Reshaping a minibinder's interface with an actinomycete glutaredoxin

The target is a glutaredoxin family protein from Actinomycetes: MPAALPRIVLVGKPGCHLCEAARATVARVAADTGEEWVEHSILDDQQLHERYWERIPVLLVDGVQVDYWHVDEQRMRAALARGRRL

The starting design is a helical minibinder of 94 residues: PSEEEKEEIYDLLKEIGDKMRARLRRAKSKRSRARIKRILEILIYMIDTLAEYLDPAELRRALERADSLSDEEILRMIEEIAREAERRKRAAAQ

Backbone model:
């Protein structure tokens, strides 16, 4: 069954302490809201590295950067709520 | 610090970071780029390790002055803020 693309994307890398904290927040909010999410590593994608290396972890919702370094749960929830209308 | 104070600290660090990233995009010399990258590294360290010991008033002052200071002056100011936060953290651990 084809899956819709996840609305939630976390860009980070392995061994990143801030990324682990962000991952925990993203996982919790995704579970609470019923949204799927995916994580990408800047080590695996040169374009992501060039764009985000100094900002990881970066949270995107519906392709828009919502937060970086520290992911604020309320800001993430607000972004998810806004996207549903469109 | 309260949850609201923590959120203010994170937002202030991100605003300073945004200004530094804008400077990095414009910086041409290797020395200037290295200083700006060092500032960004310290900001990340502050978020990761020192957030509970940072004073938002010091960060607000740094943000207000960032547009008028050189990269070197900003680096010294950010280093001093980090050193003071580390002292507070060490004192709390004793």
């Amino acid at each position: 069954m084809p899956a819709a693309l996840p609305r939630i994307v976390l860009v980070g890398k392995p061994g990143c302490h801030l990324c682990e904290a962000a991952r925990a927040t993203v996982a919790r909010v995704a579970a609470d809201t019923g949204e799927e999410w995916v994580e990408h590593s800047i080590l695996d994608d040169q374009q992501l590295h060039e764009r985000y290396w100094e900002r990881i972890p970066v949270l995107l919702v519906d392709g828009v950067q919502v937060d970086y370094w520290h992911v604020d749960e309320q800001r993430m929830r607000a972004a998810l709520a806004r996207g549903r209308r469109l | 610090p309260s949850e609201e104070e923590k959120e203010e600290i994170y937002d202030l660090l991100k605003e300073i970071g945004d200004k530094m990233r804008a400077r990095l995009r414009r910086a041409k010399s290797k020395r200037s780029r290295a200083r700006i990258k060092r500032i960004l590294e310290i900001l990340i360290y502050m978020i990761d390790t020192l957030a509970e010991y940072l004073d938002p008033a010091e960060l607000r002052r740094a943000l207000e002055r960032a547009d008028s200071l050189s990269d070197e002056e900003i680096l010294r100011m950010i280093e001093e803020i980090a050193r003071e936060a580390e002292r507070r953290k060490r004192a709390a651990a004793q």

The site includes the target's helical residues Trp53, Glu54 and Arg55, Tyr68 on a strand, and Trp69 and His70 in a loop. The binder's first helix lays Tyr10, Lys14, Asp18 and Arg21 across it. From the second helix, Leu40, Leu43, Ile44 and Ile47 gather around target Trp69.

Every structure and outcome here comes from computational prediction, and none from experiment. Each step makes one or more swaps in the incumbent, the best binder design so far.

Step 1, p.Lys6Glu + p.Ile44Arg, scores above the starting design. Binder Ile44 rests against target Trp69, whereas Arg44 lies along target Glu54 and Ile56 and hydrogen-bonds to the backbone of both. Arginine suits such a role, with a long stem and a tip that donates hydrogen bonds. Elsewhere, binder Leu13 meets target Trp69 and binder Arg21 forms a salt bridge with target Glu54, while the bridge from binder Asp11 to target Arg75 disappears. Position 6 has no lasting contact, so Arg44 is the likelier cause. Both swaps carry forward.

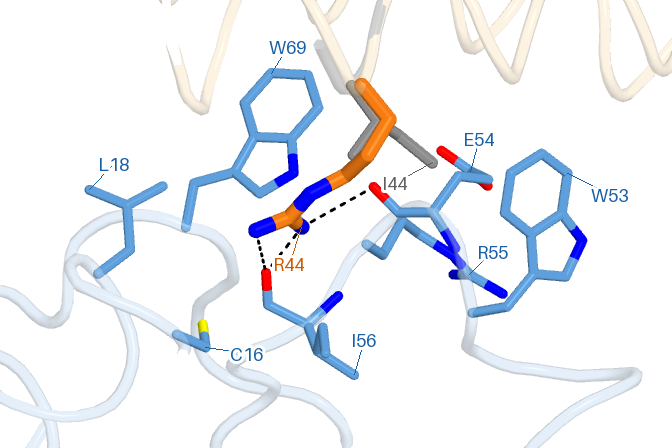
The p.Ile44Arg swap near target Glu54, Ile56 and Trp69, with the old binder laid onto the new pose, the old side chain gray, the new one orange and target residues blue. These views use one predicted model apiece and draw its polar contacts as dashes; only those that persist from model to model count as bonds in the text.

Step 2 is p.Leu13Phe + p.Lys14Leu + p.Leu40Ala, and the modelled interface deteriorates sharply. In the incumbent, Leu13 touches target Trp69, Lys14 lies on target Tyr68 and Trp69 while bonding to the Tyr68 backbone, and Leu40 meets target Trp53 and Glu54. The variant cannot be placed reliably on the target. Leucine cannot supply lysine's side-chain hydrogen bond, but any of the swaps could be responsible.

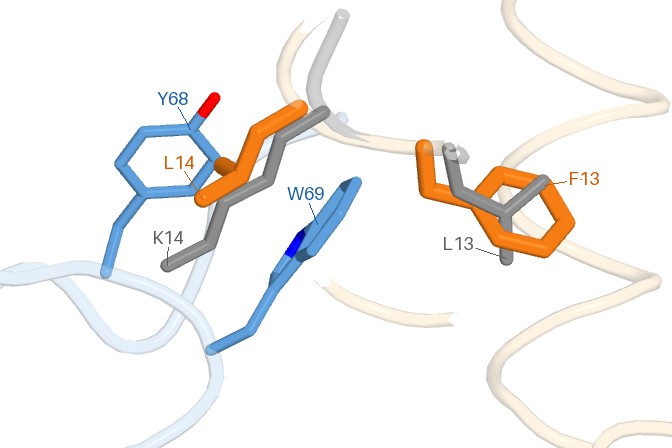
The p.Lys14Leu and p.Leu13Phe swaps near target Tyr68 and Trp69, with the variant laid onto the earlier design's pose.

Step 3, p.Arg44Gln, scores far below the incumbent and yields no trustworthy binding arrangement. Glutamine can donate hydrogen bonds, but it is shorter and uncharged. Arginine's reach and charged tip probably matter for engaging the backbone of target Glu54 and Ile56.

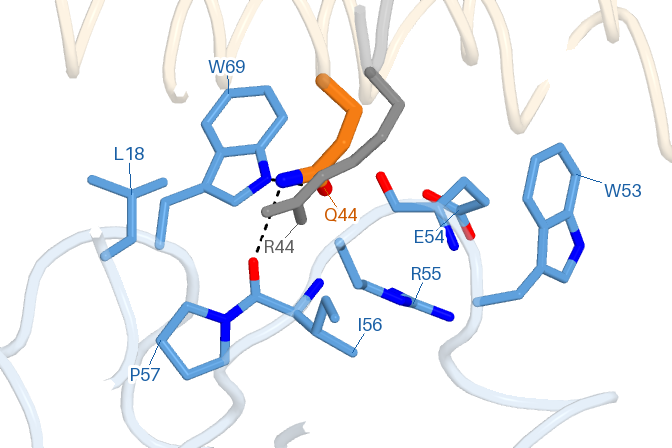
The p.Arg44Gln swap beside target Glu54 and Ile56.

With p.Tyr10Phe in step 4, the modelled interface improves. The binder's ring keeps its contact with target His70 and also touches target Leu18. Removing the hydroxyl may let it settle more easily against nonpolar surface, at least in this version of the binder. Phe10 joins the incumbent.

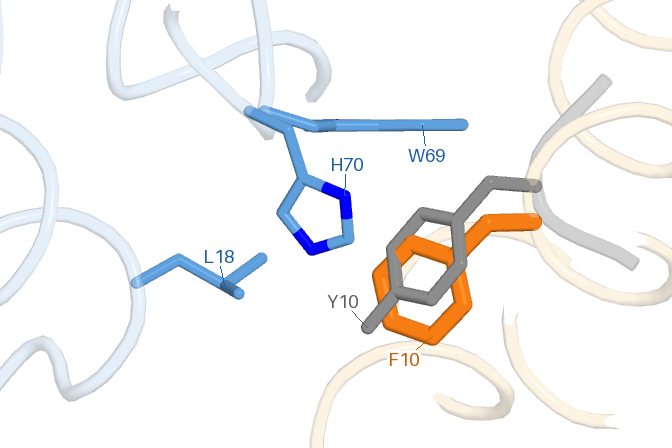
The p.Tyr10Phe swap among target Leu18, Trp69 and His70.

Step 5, p.Glu6Lys + p.Arg44Ile + p.Ile47Ala, scores far below the incumbent. It undoes step 1, giving up the arginine's bonds to the target backbone, and shortens a side chain that leans on target Trp69. No dependable complex emerges, so there are no new contacts to help divide the blame.

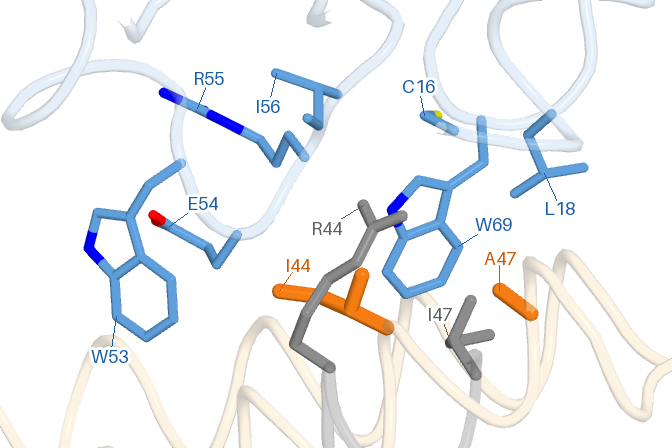
The p.Arg44Ile and p.Ile47Ala swaps near target Glu54, Ile56 and Trp69.

In step 6, p.Lys14Phe + p.Leu40Phe makes the modelled interface deteriorate greatly. Binder Phe14 still lies against target Tyr68 and Trp69, and binder Phe40 against target Trp53 and Glu54. The binder's Lys37 and Leu43 even gain contacts. However, the hydrogen bond from position 14 to the target's Tyr68 backbone is gone. That loss, or the bulk of either ring, may outweigh the added packing.

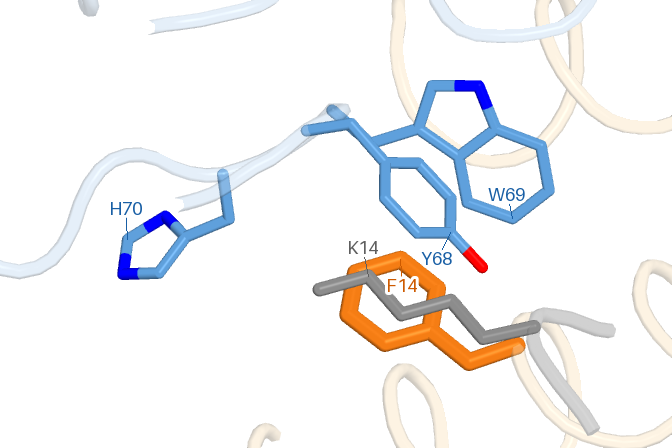
The p.Lys14Phe swap beside target Tyr68, Trp69 and His70.

Step 7, p.Asp18Glu + p.Leu40Gln, scores above the incumbent and replaces it. Binder Glu18 keeps the hydrogen bond that the shorter aspartate makes to target Tyr68. Binder Gln40 stays on target Trp53 but leaves Glu54, and binder Arg44 now reaches that tryptophan too. The arginine may be better seated, though neither swap can be credited alone.

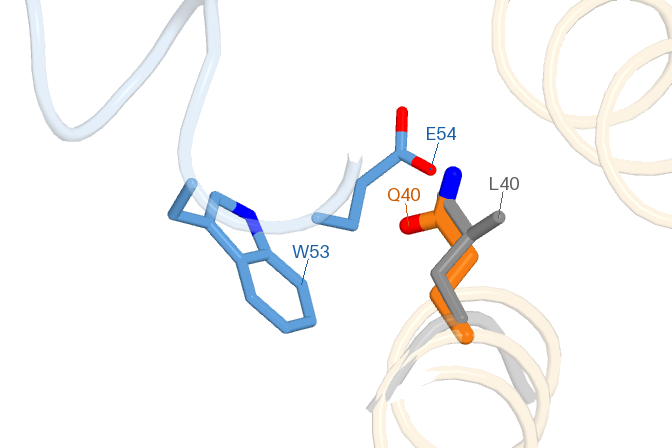
The p.Leu40Gln swap beside target Trp53 and Glu54.

Step 8 tries p.Ile47Ala by itself, and the design scores far below the incumbent. Alanine still touches target Trp69, but offers much less hydrophobic surface. The effects also spread: binder Arg44 loses its contact with target Trp53 and its bond to the target's Glu54 backbone. Isoleucine's bulk plausibly holds the second helix where the arginine works best.

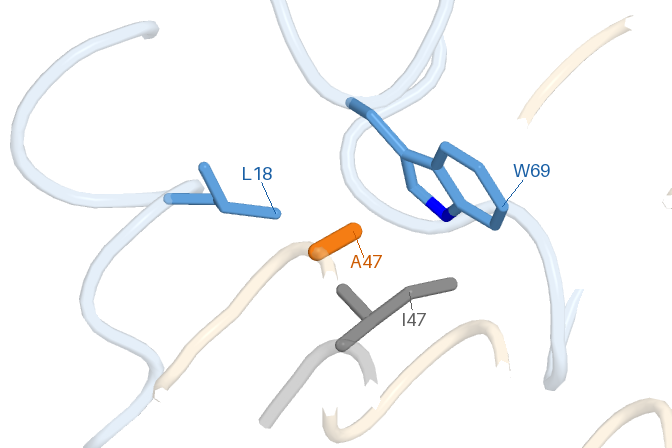
The p.Ile47Ala swap near target Leu18 and Trp69.

Under p.Phe10Met + p.Gly17Phe + p.Glu41Arg in step 9, the modelled interface deteriorates severely. Binder Met10 adds target Trp69 to the existing His70 contact, and binder Arg41 stays on target Trp53. Where binder Gly17 has no regular partner, Phe17 presses on target Glu54, Arg55, Tyr68 and Trp69. Meanwhile binder Arg21 loses its salt bridge to target Glu54 and its hydrogen bond to target Tyr68. The large ring may crowd this neighbour one helical turn away, but the combination leaves that uncertain.

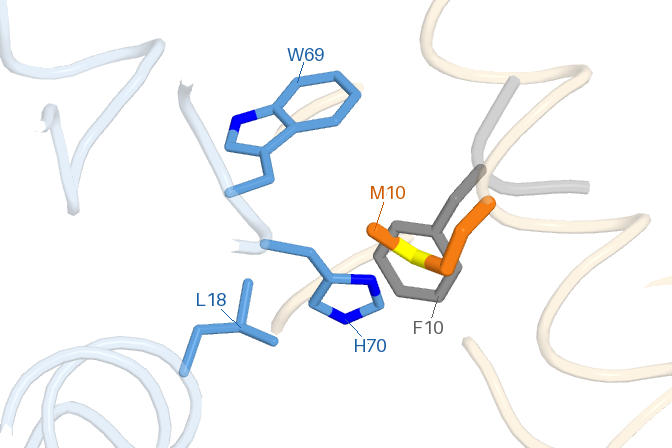
The p.Phe10Met swap among target Leu18, Trp69 and His70.

Step 10 isolates p.Glu41Arg, which scores about level with the incumbent and is not kept. Both side chains rest on target Trp53 despite their opposite charges, suggesting that their carbon stems provide the contact. The setback in step 9 therefore more likely involves position 10 or 17.

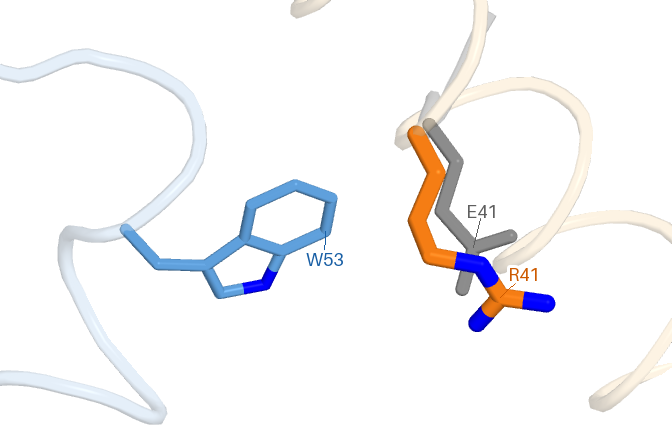
The p.Glu41Arg swap beside target Trp53.

Step 11, p.Glu18Ala, leaves the modelled interface essentially unchanged in quality. The hydrogen bond to target Tyr68 vanishes, and alanine puts nothing in its place. Such a bond can be worth little when water competes for the same groups, which may be the case here. The incumbent retains Glu18.

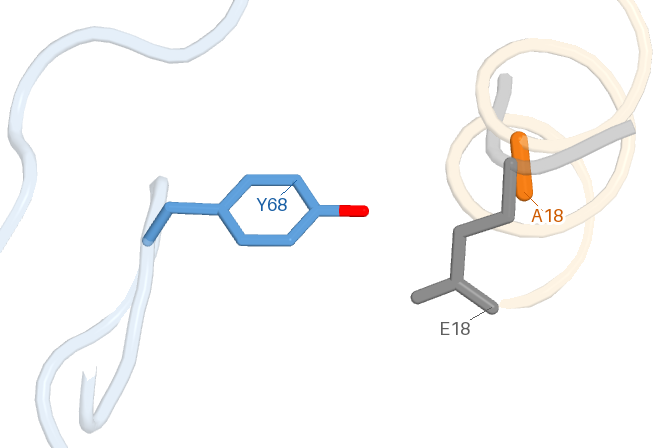
The p.Glu18Ala swap beside target Tyr68.

Step 12 combines p.Gly17Leu + p.Gln40Leu + p.Glu72Ala, and the modelled interface improves. Binder Leu17 nestles against target Glu54, Arg55, Tyr68 and Trp69, the same partners as Phe17 in step 9. This time binder Arg21 keeps its salt bridge, although it again loses the bond to target Tyr68. Binder Phe10 gains target Trp69, position 40 remains on target Trp53, and position 72, on the binder's fourth helix, has no stable contact either way. Filling the space beside glycine with a moderately sized side chain is the likeliest explanation, though it is not tested alone. All three swaps carry forward.

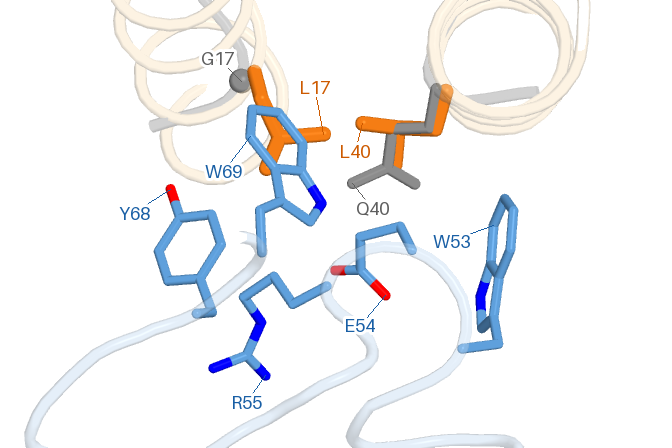
The p.Gly17Leu and p.Gln40Leu swaps among target Trp53, Glu54, Arg55, Tyr68 and Trp69.

Step 13, p.Phe10Ala + p.Arg21Glu, scores below the incumbent. Binder Ala10 only grazes target Trp69 and His70, where phenylalanine lies against both. Binder Glu21 trades a salt bridge with target Glu54 for one with target Arg55. Either charge thus meets both a partner and a repelling neighbour, but glutamate also loses arginine's packing against the pair. Reduced packing at either position could explain the decline.

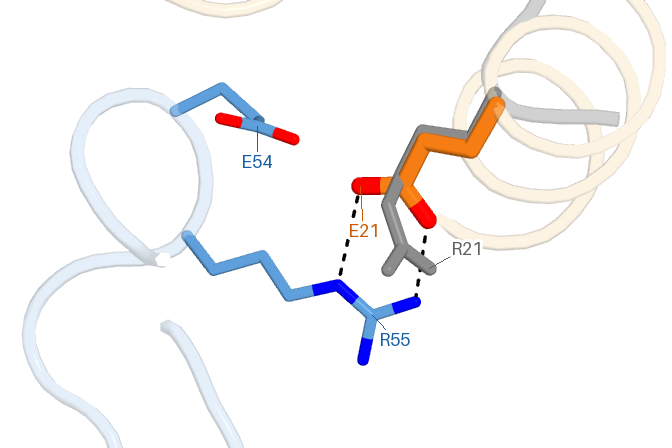
The p.Arg21Glu swap facing target Glu54 and Arg55.

With p.Leu17Val + p.Glu41Gly + p.Arg44Met, step 14 scores far below the incumbent, and the binder's placement becomes uncertain. Valine has less reach than leucine, glycine has no side chain to offer target Trp53 and tends to loosen helices, and methionine cannot reproduce arginine's bonds to the target backbone. The last defect echoes step 3, though all three may contribute.

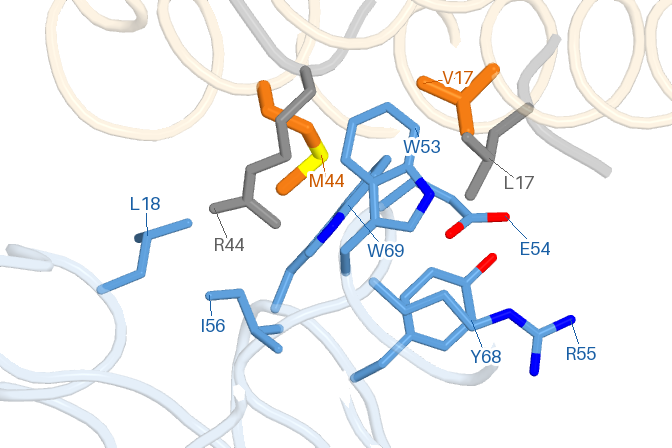
The p.Arg44Met and p.Leu17Val swaps near target Glu54, Ile56, Tyr68 and Trp69.

Step 15 is p.Phe10Gln + p.Leu17Ile + p.Arg44His, and the modelled interface deteriorates steeply. Binder Gln10 preserves the ring's contacts with a more polar surface. Binder Ile17, branched nearer the backbone than leucine, reaches only target Trp69. Binder His44 bonds to the backbone of target Ile56 but no longer to that of Glu54. The binder's Lys14 and Glu18 also lose their hydrogen bonds to target Tyr68. New bonds from binder Asp48 to target His17 and Leu18 apparently do not compensate.

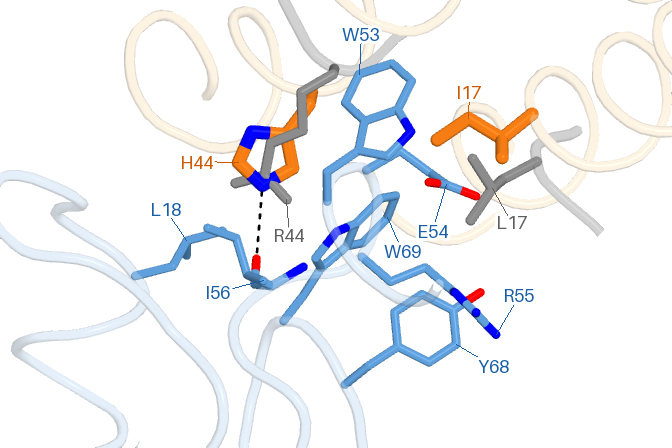
The p.Arg44His and p.Leu17Ile swaps near target Glu54, Ile56, Tyr68 and Trp69.

Step 16, p.Phe10Tyr + p.Lys37Tyr, roughly ties with the incumbent, which stays. Binder Tyr10 keeps target His70 and exchanges target Trp69 for Leu18, while position 37 merely brushes target Trp53 with either side chain. The contacts do not explain why phenylalanine's advantage in step 4 is not seen here.

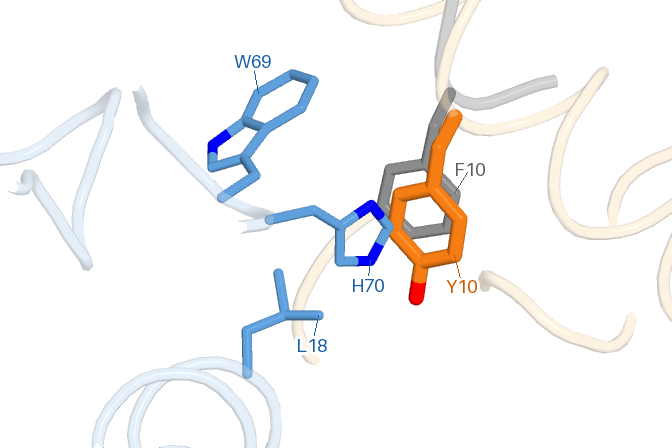
The p.Phe10Tyr swap among target Leu18, Trp69 and His70.

The best design overall comes from step 12. It scores far above the start, with a confidently predicted interface, and carries p.Lys6Glu + p.Tyr10Phe + p.Gly17Leu + p.Asp18Glu + p.Ile44Arg + p.Glu72Ala. Position 40 is back to its original leucine.

Its sequence is: PSEEEEEEIFDLLKEILEKMRARLRRAKSKRSRARIKRILEILRYMIDTLAEYLDPAELRRALERADSLSDAEILRMIEEIAREAERRKRAAAQ

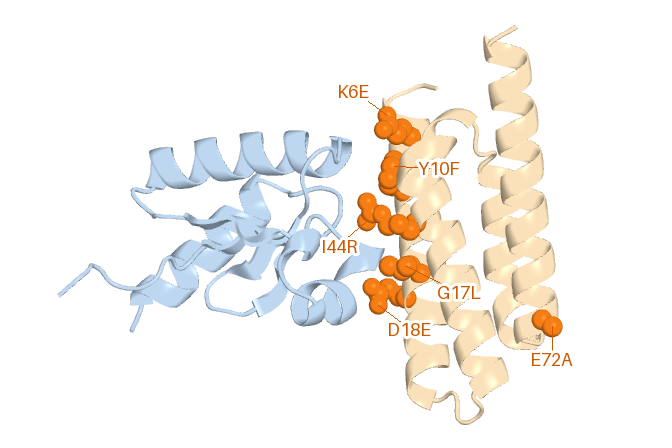
The whole final complex, with the target pale blue, the binder pale orange and side chains that differ from the start as orange spheres.

Against this target, the predictions favor hydrogen bonds to its backbone, supported by hydrophobic packing around its Trp69. The clearest preferences lie on the binder's second helix: arginine at 44 to reach the backbone of target Glu54 and Ile56, and isoleucine's bulk at 47. On the first helix, with evidence mostly from combined swaps, they favor an aromatic ring at 10, leucines at 13 and 17, lysine at 14 for the target's Tyr68 backbone, and arginine at 21 beside target Glu54.

Other binder positions are more forgiving in the models: 18 accepts alanine, 40 leucine or glutamine, and 41 glutamate or arginine. The predictions argue against replacing Arg44 or trimming Ile47 to alanine and, less certainly, against a hydrophobic residue at 14 or a large ring at 17, even when the design gains contacts.